The target is a bacterial GIY-YIG domain-containing protein.

Target sequence: MGTRQYWTYILVSGSGNAMYIGVTNDLERRIWEHRNGQGSEFARKYRATRLVYAEEYDNPNDAIAREKQLKGWRRERKNELVRTINPEFRDLMPSE

Starting nanobody, numbered sequentially along the chain: EVQLVESGGGLVQAGGSLRLSCVASGIIGKLGPMAWYRQPPGNERDWVATIALSRELYADSVKGRFTVSRDNAKNTLYLQMNSLEPEDTATYYCWDQKRRIWGQGTLVTVSS

Structure prediction before any mutation:
């Protein structure tokens, strides 16, 4: 039961100019990895570490399909999705 | 089938408090991110507050006065509104991001 969570998530850089979309089964650990330079090469290169959006799934195939869908969207459409819950692009998992 | 029903609106004097509720019925599975919006008379719908990943976000205009919370067992989203001002007068709407649905709204009127 506790291992059946999958997440499609969106990170942005400090300025918001770079955006990274990923999938994980452990959101807290994956965000920690991104913030410690252990994430994807793209996210590390552009310092995309602020979590601005996440969707939870019970099925990994659904999360992966959503990731692929979102990666195909133009940037403004992805921005609009984020704004539906987080208009100010605030960090949903701030560091302590 | 899935419906959001807001309640708790009414007439209150400036400085007063109200607690709004949004009950989500017909939900199958987990609740996702949810938000409160408000539409002042003659104006556009403005974001008020969001609960997502157990985090609470607030528009600057309500920060410190409003508190969003959720009871997952009851599928109910709350908005505690304190120190109300006439500018807070609006129809308040609940938004469910996962299902992309709105409630029908509850009117809050704050008189001076």
């Amino acid at each position: 039961m506790g291992t059946r969570q999958y997440w499609t998530y969106i990170l942005v850089s400090g300025s918001g100019n770079a955006m990274y979309i990923g999938v994980t089964n452990d959101l807290e650990r994956r965000i920690w990895e991104h913030r410690n330079g252990q994430g994807s090469e793209f996210a590390r290169k552009y310092r995309a570490t602020r979590l601005v959006y996440a969707e939870e799934y019970d099925n990994p195939n659904d999360a992966i399909a959503r990731e692929k869908q979102l990666k195909g969207w133009r940037r403004e459409r992805k921005n609009e999705l984020v704004r539906t819950i987080n208009p100010e692009f605030r960090d949903l998992m701030p560091s302590e | 089938e899935v419906q959001l029903v807001e309640s708790g609106g009414g007439l209150v004097q400036a400085g007063g408090s109200l607690r709004l509720s949004c009950v989500a019925s017909g939900i199958i599975g987990k609740l996702g991110p949810m938000a409160w919006y408000r539409q002042p008379p003659g104006n556009e719908r403005d974001w008020v507050a969001t609960i997502a990943l157990s985090r609470e976000l607030y528009a600057d205009s309500v920060k410190g006065r409003f508190t969003v919370s959720r009871d997952n067992a009851k599928n109910t989203l709350y908005l505690q509104m304190n120190s109300l001002e006439p500018e807070d007068t609006a129809t308040y709407y609940c938004w469910d991001q996962k299902r992309r649905i709105w409630g029908q709204g509850t009117l809050v009127t704050v008189s001076s």

All structures and binding effects described here were computed, not measured.

## Mutant 1: K30T+P33L+L57N

The binder's Lys30 formed a salt bridge with target Glu56, Pro33 rested on target Ile85, and Leu57 lay against target Asn86 and Arg90. With all three swapped, predicted binding was far weaker than for the starting baseline. Leu33 still met Ile85, but Thr30 lost the bridge and Asn57 traded packing for a hydrogen bond to target Asp91's backbone. Either loss could have contributed.

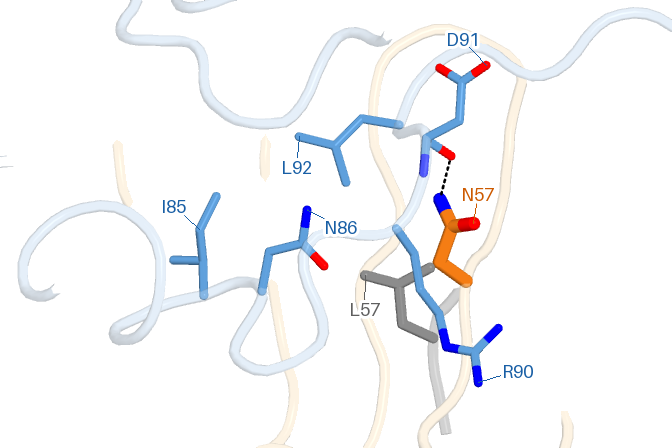
L57N near target Asn86, Arg90 and Asp91, with the old side chain gray, the new one orange and target residues blue. Each close-up shows one of several predicted models, with close polar atoms joined by dashes; only those that persist from model to model count as bonds in the text.

## Mutant 2: L53D+R55S

In CDR2, Leu53 nestled among target Trp7, Leu27 and Leu92, while Arg55 leaned on target Leu92 and Pro94. These swaps greatly loosened the modelled grip. No reliable pose emerged; a charged aspartate and a small serine probably suited this greasy patch poorly.

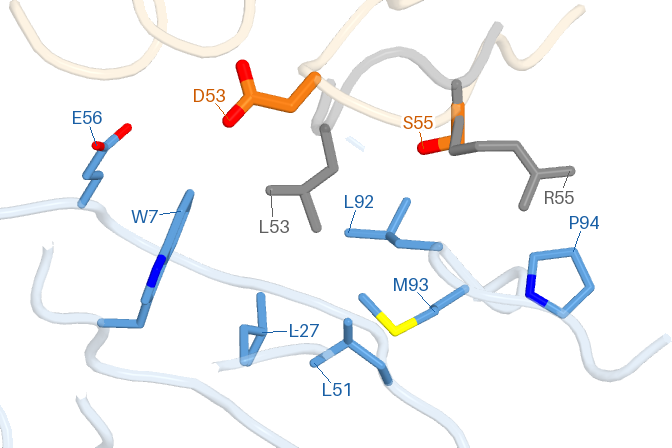
L53D+R55S laid onto the baseline pose, near target Trp7, Leu27 and Leu92.

## Mutant 3: L57V

This swap shortened the leucine lying against target Asn86 and Arg90. The predicted interaction lost strength. Val57 touched only Arg90, suggesting that leucine's extra reach mattered.

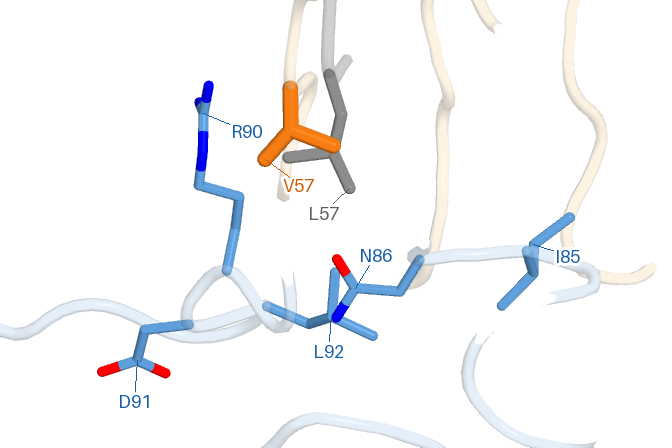
L57V beside target Asn86 and Arg90.

## Mutant 4: L53A+L57F

Leu53, by target Trp7, shrank, while Leu57, by target Arg90, became aromatic. In the model, the pair hurt badly. The binder could not be placed with confidence, so lost packing and added crowding were both possible causes.

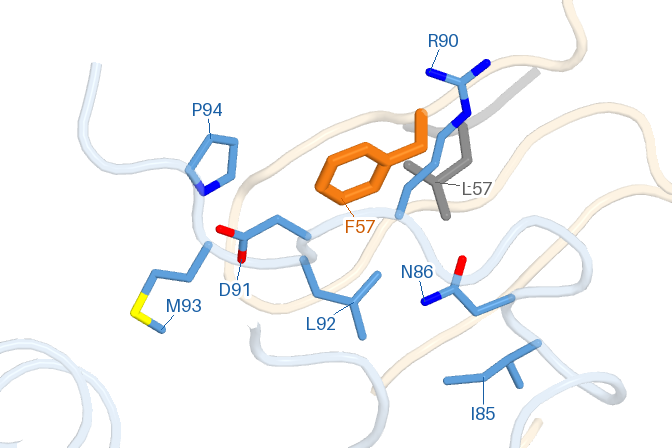
L57F near target Asn86, Arg90 and Leu92.

## Mutant 5: L53V+R55F+Y58N

These swaps replaced both residues flanking target Leu92, plus Tyr58, whose backbone hydrogen-bonded to target Arg90. They sharply weakened computed binding. The pose was uncertain, though keeping 53 and 55 hydrophobic was evidently not enough here.

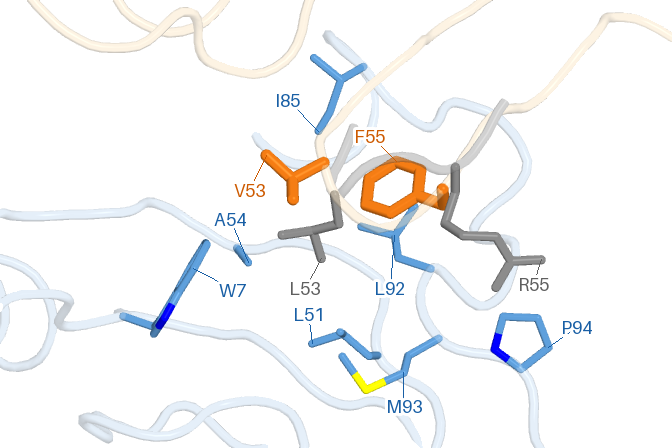
L53V+R55F laid onto the baseline pose, near target Trp7, Leu92 and Pro94.

## Mutant 6: A59G

The binder's Ala59 only grazed target Glu88. Per the model, glycine probably left recognition intact. Gly59 made no lasting contact, so the methyl group had apparently contributed little. The swap was not kept.

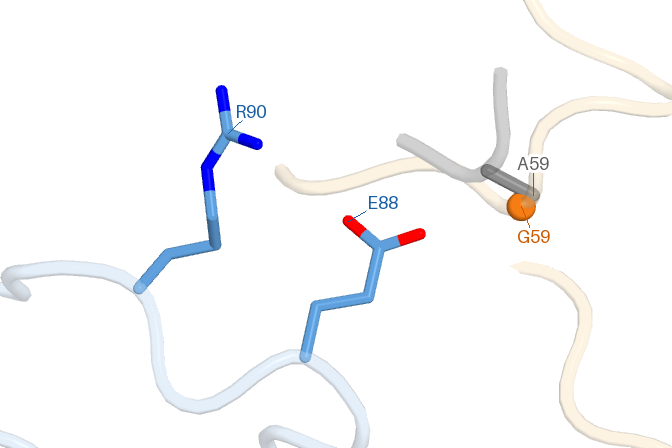
A59G near target Glu88 and Arg90.

## Mutant 7: T50F

Thr50 in CDR2 both touched target Ile85 and hydrogen-bonded to its backbone. Carrying T50F, the binder formed a weaker predicted interaction than the baseline. Phe50 kept the packing but lacked a hydroxyl for the bond, and binder Gln97 lost hold of target Thr84 and Ile85. New packing by binder Pro33 and Trp47 apparently did not compensate.

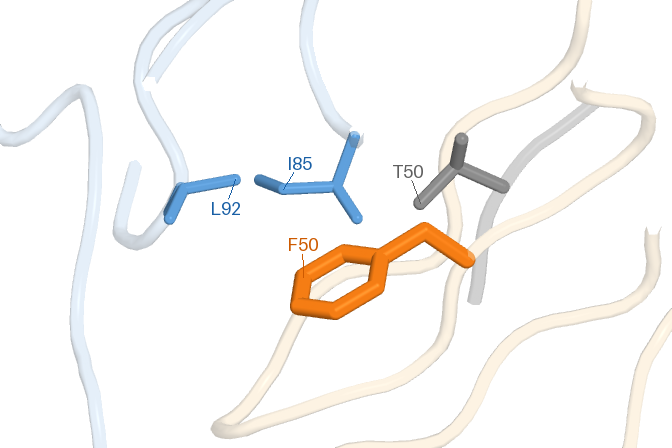
T50F beside target Ile85 and Leu92.

## Mutant 8: T50E+L57F+R100W

Alongside Thr50 on target Ile85 and Leu57 on target Asn86, this mutant replaced CDR3's Arg100, which sat near the like-charged target Arg66. The modelled grip became much looser. No dependable pose was found; any relief from repulsion was perhaps outweighed by the CDR2 swaps.

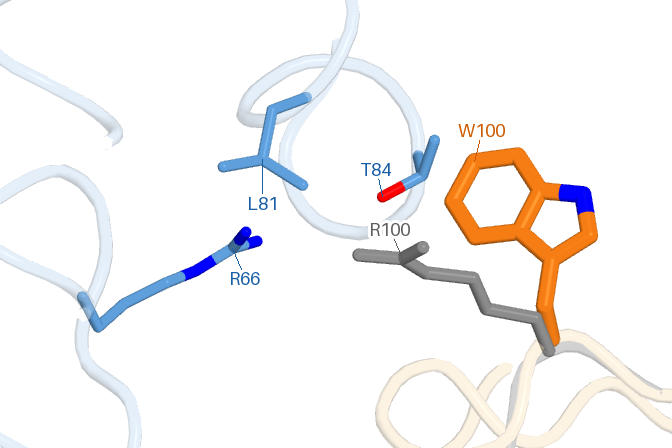
R100W laid onto the baseline pose, near target Arg66 and Leu81.

## Mutant 9: R55G+Y58P

Arg55 covered target Leu92 and Pro94, and Tyr58's backbone bonded to target Arg90. The mutant's computed interaction lost a great deal of strength. Its placement was unresolved, but glycine offers no side chain for packing, and proline may have distorted the backbone.

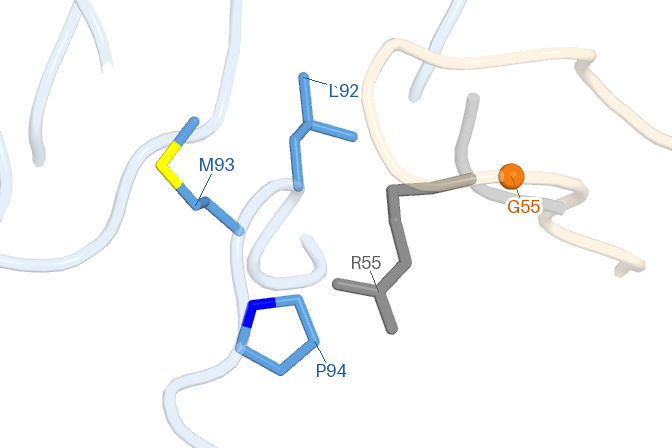
R55G near target Leu92 and Pro94.

## Mutant 10: R55Y

Here only the arginine on target Leu92 and Pro94 changed. The swap seemed to hurt predicted binding. Tyr55 kept only Leu92, and binder Leu53 slipped off target Leu27 and Leu92, suggesting that the rigid ring displaced its neighbor.

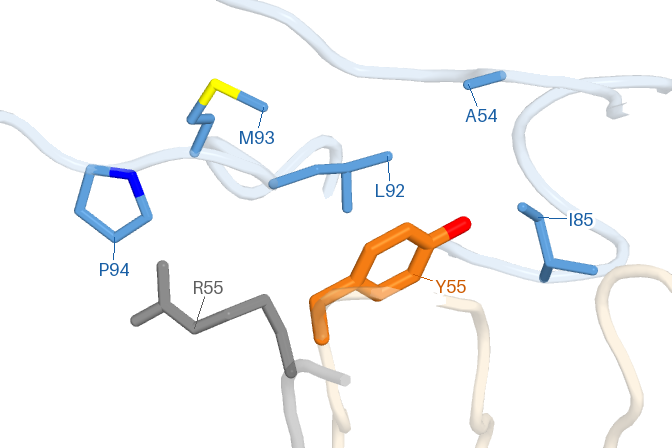
R55Y beside target Leu92 and Pro94.

## Mutant 11: P33M+T50Y

The binder's Pro33 and Thr50 both pressed on target Ile85. Enlarging them greatly weakened modelled binding. The model settled on no clear pose, possibly because two bulky side chains overfilled the space.

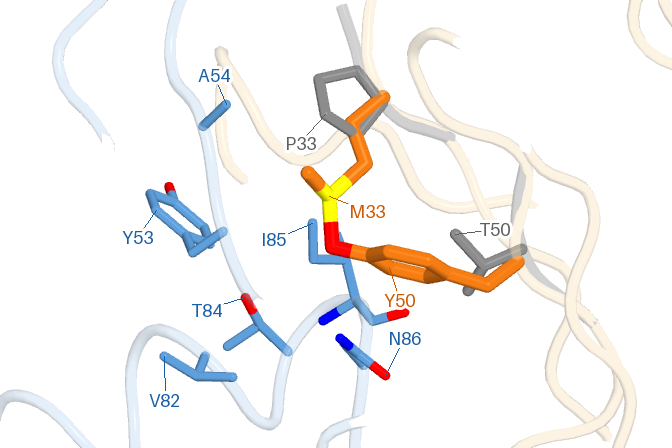
P33M+T50Y laid onto the baseline pose, near target Tyr53 and Ile85.

## Mutant 12: Q97E

Gln97 in CDR3 hydrogen-bonded to target Tyr53 and Thr84 and touched target Ile85. Per the model, glutamate probably enhanced recognition, and this mutant became the baseline. Glu97 kept those contacts and added packing against Tyr53. A carboxylate may accept hydrogen bonds more strongly, enough to offset nearby target Glu55's like charge.

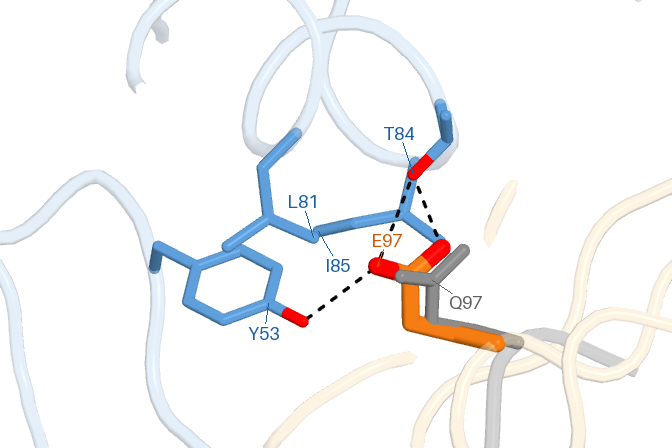
Q97E among target Tyr53, Thr84 and Ile85.

## Mutant 13: S54R+R100E

The binder's Ser54 had no stable contact, and Arg100 now just brushed target Leu81. With both swaps, the predicted interaction was stronger, and both were carried forward. Arg54 formed a salt bridge with target Glu28, while Glu100 stayed peripheral. Binder Lys98 engaged target Glu55, Glu56 and Tyr57, although hydrogen bonds to target Arg90 and Thr84 disappeared. Better charge matching was plausible, but neither swap was tested alone.

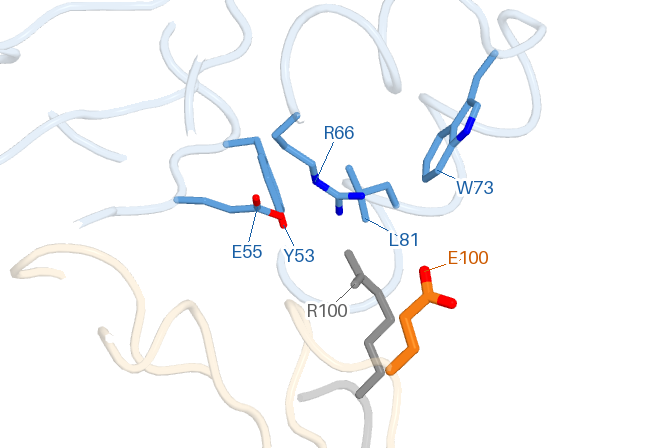
R100E near target Arg66, Trp73 and Leu81.

## Mutant 14: L31S+G32S+R99N

Leu31 and Gly32 in CDR1 and Arg99 in CDR3 had no persistent target contacts. Swapping them loosened the computed grip drastically. Ser31 reached target Trp7 and Glu56, but binder Lys30 lost target Glu56 and Asp58. The original residues may have supported loop shape.

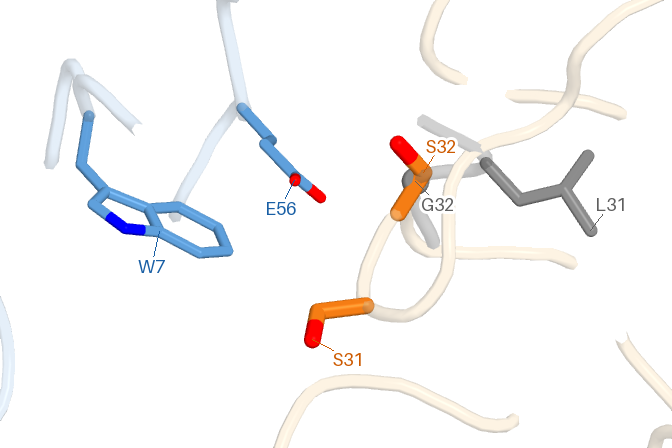
L31S+G32S near target Trp7 and Glu56, with the old binder laid onto the new pose.

## Mutant 15: A52I+R55V+K98R

Ala52 and Arg55 both touched target Leu92, with Arg55 also reaching target Pro94 and Asp91's backbone. Lys98 lay along target Glu55 to Tyr57. The mutant gained predicted strength and became the baseline. Ile52 spanned target Tyr53 and Leu92, Val55 kept only Leu92, and Arg98 preserved lysine's contacts. Binder Tyr58 regained its bond to target Arg90, while Lys30 lost its bridge to target Glu56. Fuller hydrophobic packing may explain the gain, though no swap was isolated.

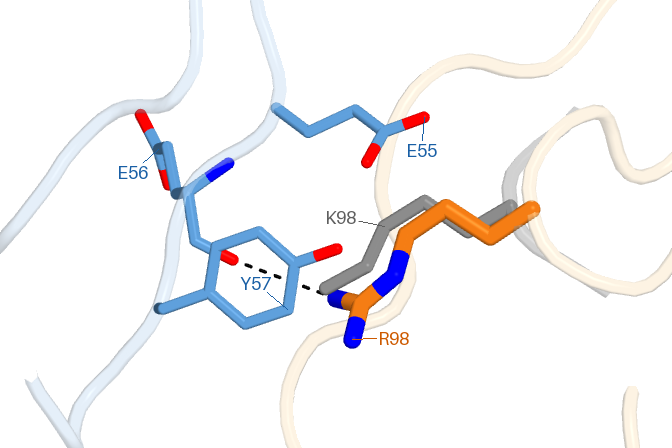
K98R alongside target Glu55, Glu56 and Tyr57.

## Mutant 16: I52T+L53V

Ile52 sat on target Tyr53 and Leu92, and Leu53 now met target Leu27 and Ala54. Computationally, shortening both did severe harm. Thr52 lost its contacts and Val53 only skimmed the target. Restored salt bridges from binder Lys30 and Arg54 apparently could not replace the packing.

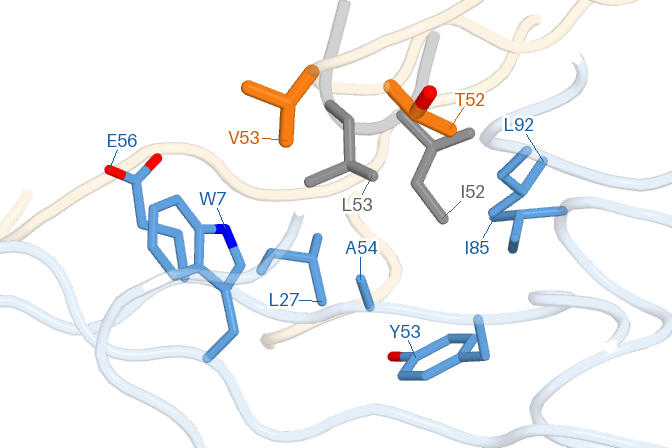
I52T+L53V near target Leu27, Tyr53 and Leu92.

## Mutant 17: E97Q+R98K

These swaps reverted Glu97, then resting on target Tyr53, Leu81 and Ile85, and Arg98, bonded to target Glu56's backbone. Predicted binding was essentially unchanged, so the baseline stayed. Gln97 added hydrogen bonds to Tyr53 and Leu81's backbone, and Lys98 matched arginine's contacts. In this setting, either pair seemed adequate.

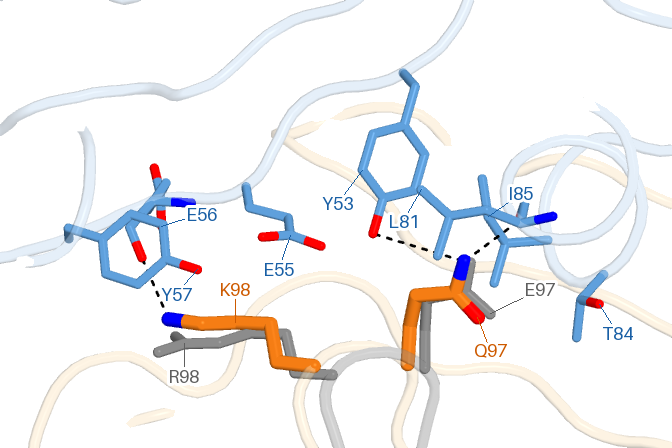
E97Q+R98K near target Tyr53, Glu56 and Leu81.

## Mutant 18: T50D+L53Y

Thr50 still bonded to target Ile85's backbone, and Leu53 touched target Leu27 and Ala54. Per the model, the swaps probably impaired recognition severely. Tyr53 of the binder reached target Trp7, Leu27, Glu28 and Met93, but Asp50 lost the backbone bond, as did binder Tyr58 with target Arg90. Placing a charge against Ile85 may also have been costly.

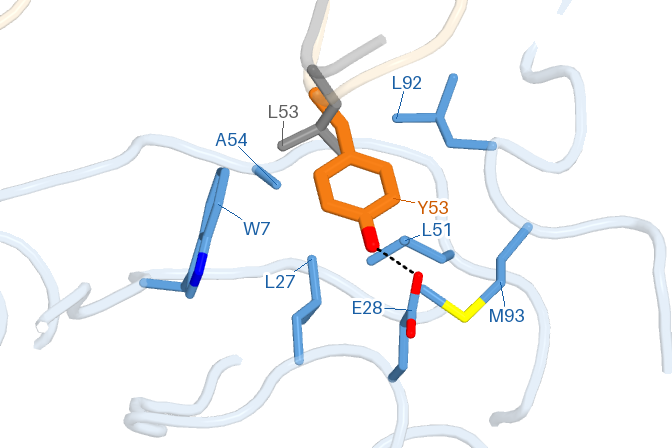
L53Y among target Trp7, Leu27, Glu28 and Met93.

## Mutant 19: I52Y+V55Y+E100R

Ile52 and Val55 shared target Leu92, while Glu100 lightly touched target Trp73 and Leu81. With these swaps, the predicted interaction fell far below the baseline's. No trustworthy pose remained; two rings may have crowded Leu92, consistent with R55Y.

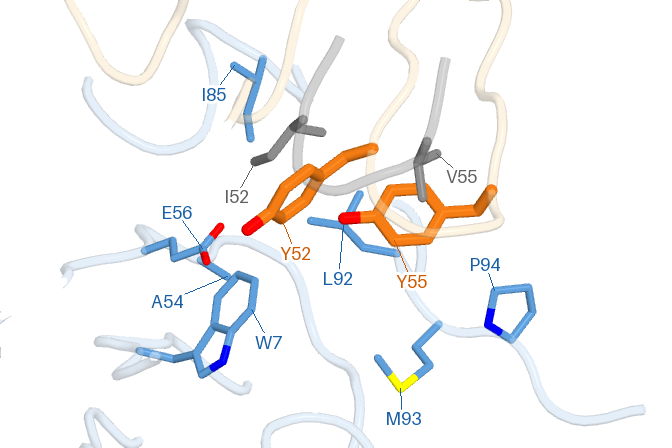
I52Y+V55Y near target Leu92 and Pro94.

## What the predictions favor

The best design was mutant 15, carrying A52I+S54R+R55V+Q97E+K98R+R100E, with far stronger predicted binding than the starting nanobody.

Final sequence: EVQLVESGGGLVQAGGSLRLSCVASGIIGKLGPMAWYRQPPGNERDWVATIILRVELYADSVKGRFTVSRDNAKNTLYLQMNSLEPEDTATYYCWDERREIWGQGTLVTVSS

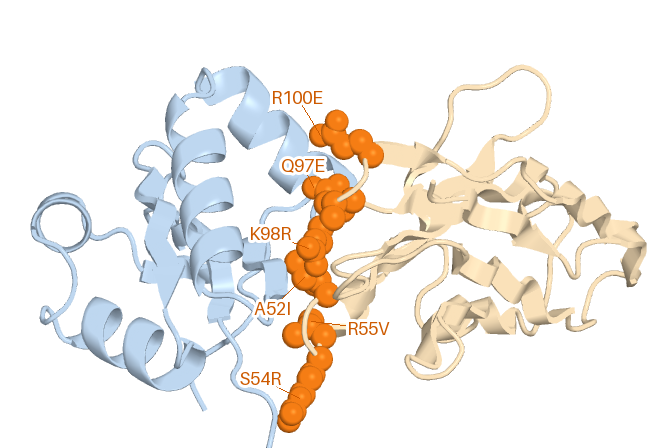
The final complex, with the target pale blue, the binder pale orange and side chains that differ from the start as orange spheres.

The predictions favor closely fitted aliphatic side chains in CDR2: Ile52 on target Tyr53 and Leu92, Leu53 on target Leu27 and Ala54, Val55 on target Leu92, and Leu57 reaching target Asn86 and Arg90. Around target Ile85, they favor compact Pro33 and hydrogen-bonding Thr50, with framework Tyr37 and Trp47 holding target Thr84 and Pro87.

In CDR3, glutamate or glutamine at 97 suits target Tyr53 and Ile85. Long basic side chains at binder positions 30 and 98 suit the acidic stretch from target Glu55 to Asp58.

The results argue against aromatic rings at 50 or 55, acids at 50, shortening 57 and replacing Leu53, although several of these were tested only in combination. They also favor caution with loop residues that make no contact themselves but may position those that do.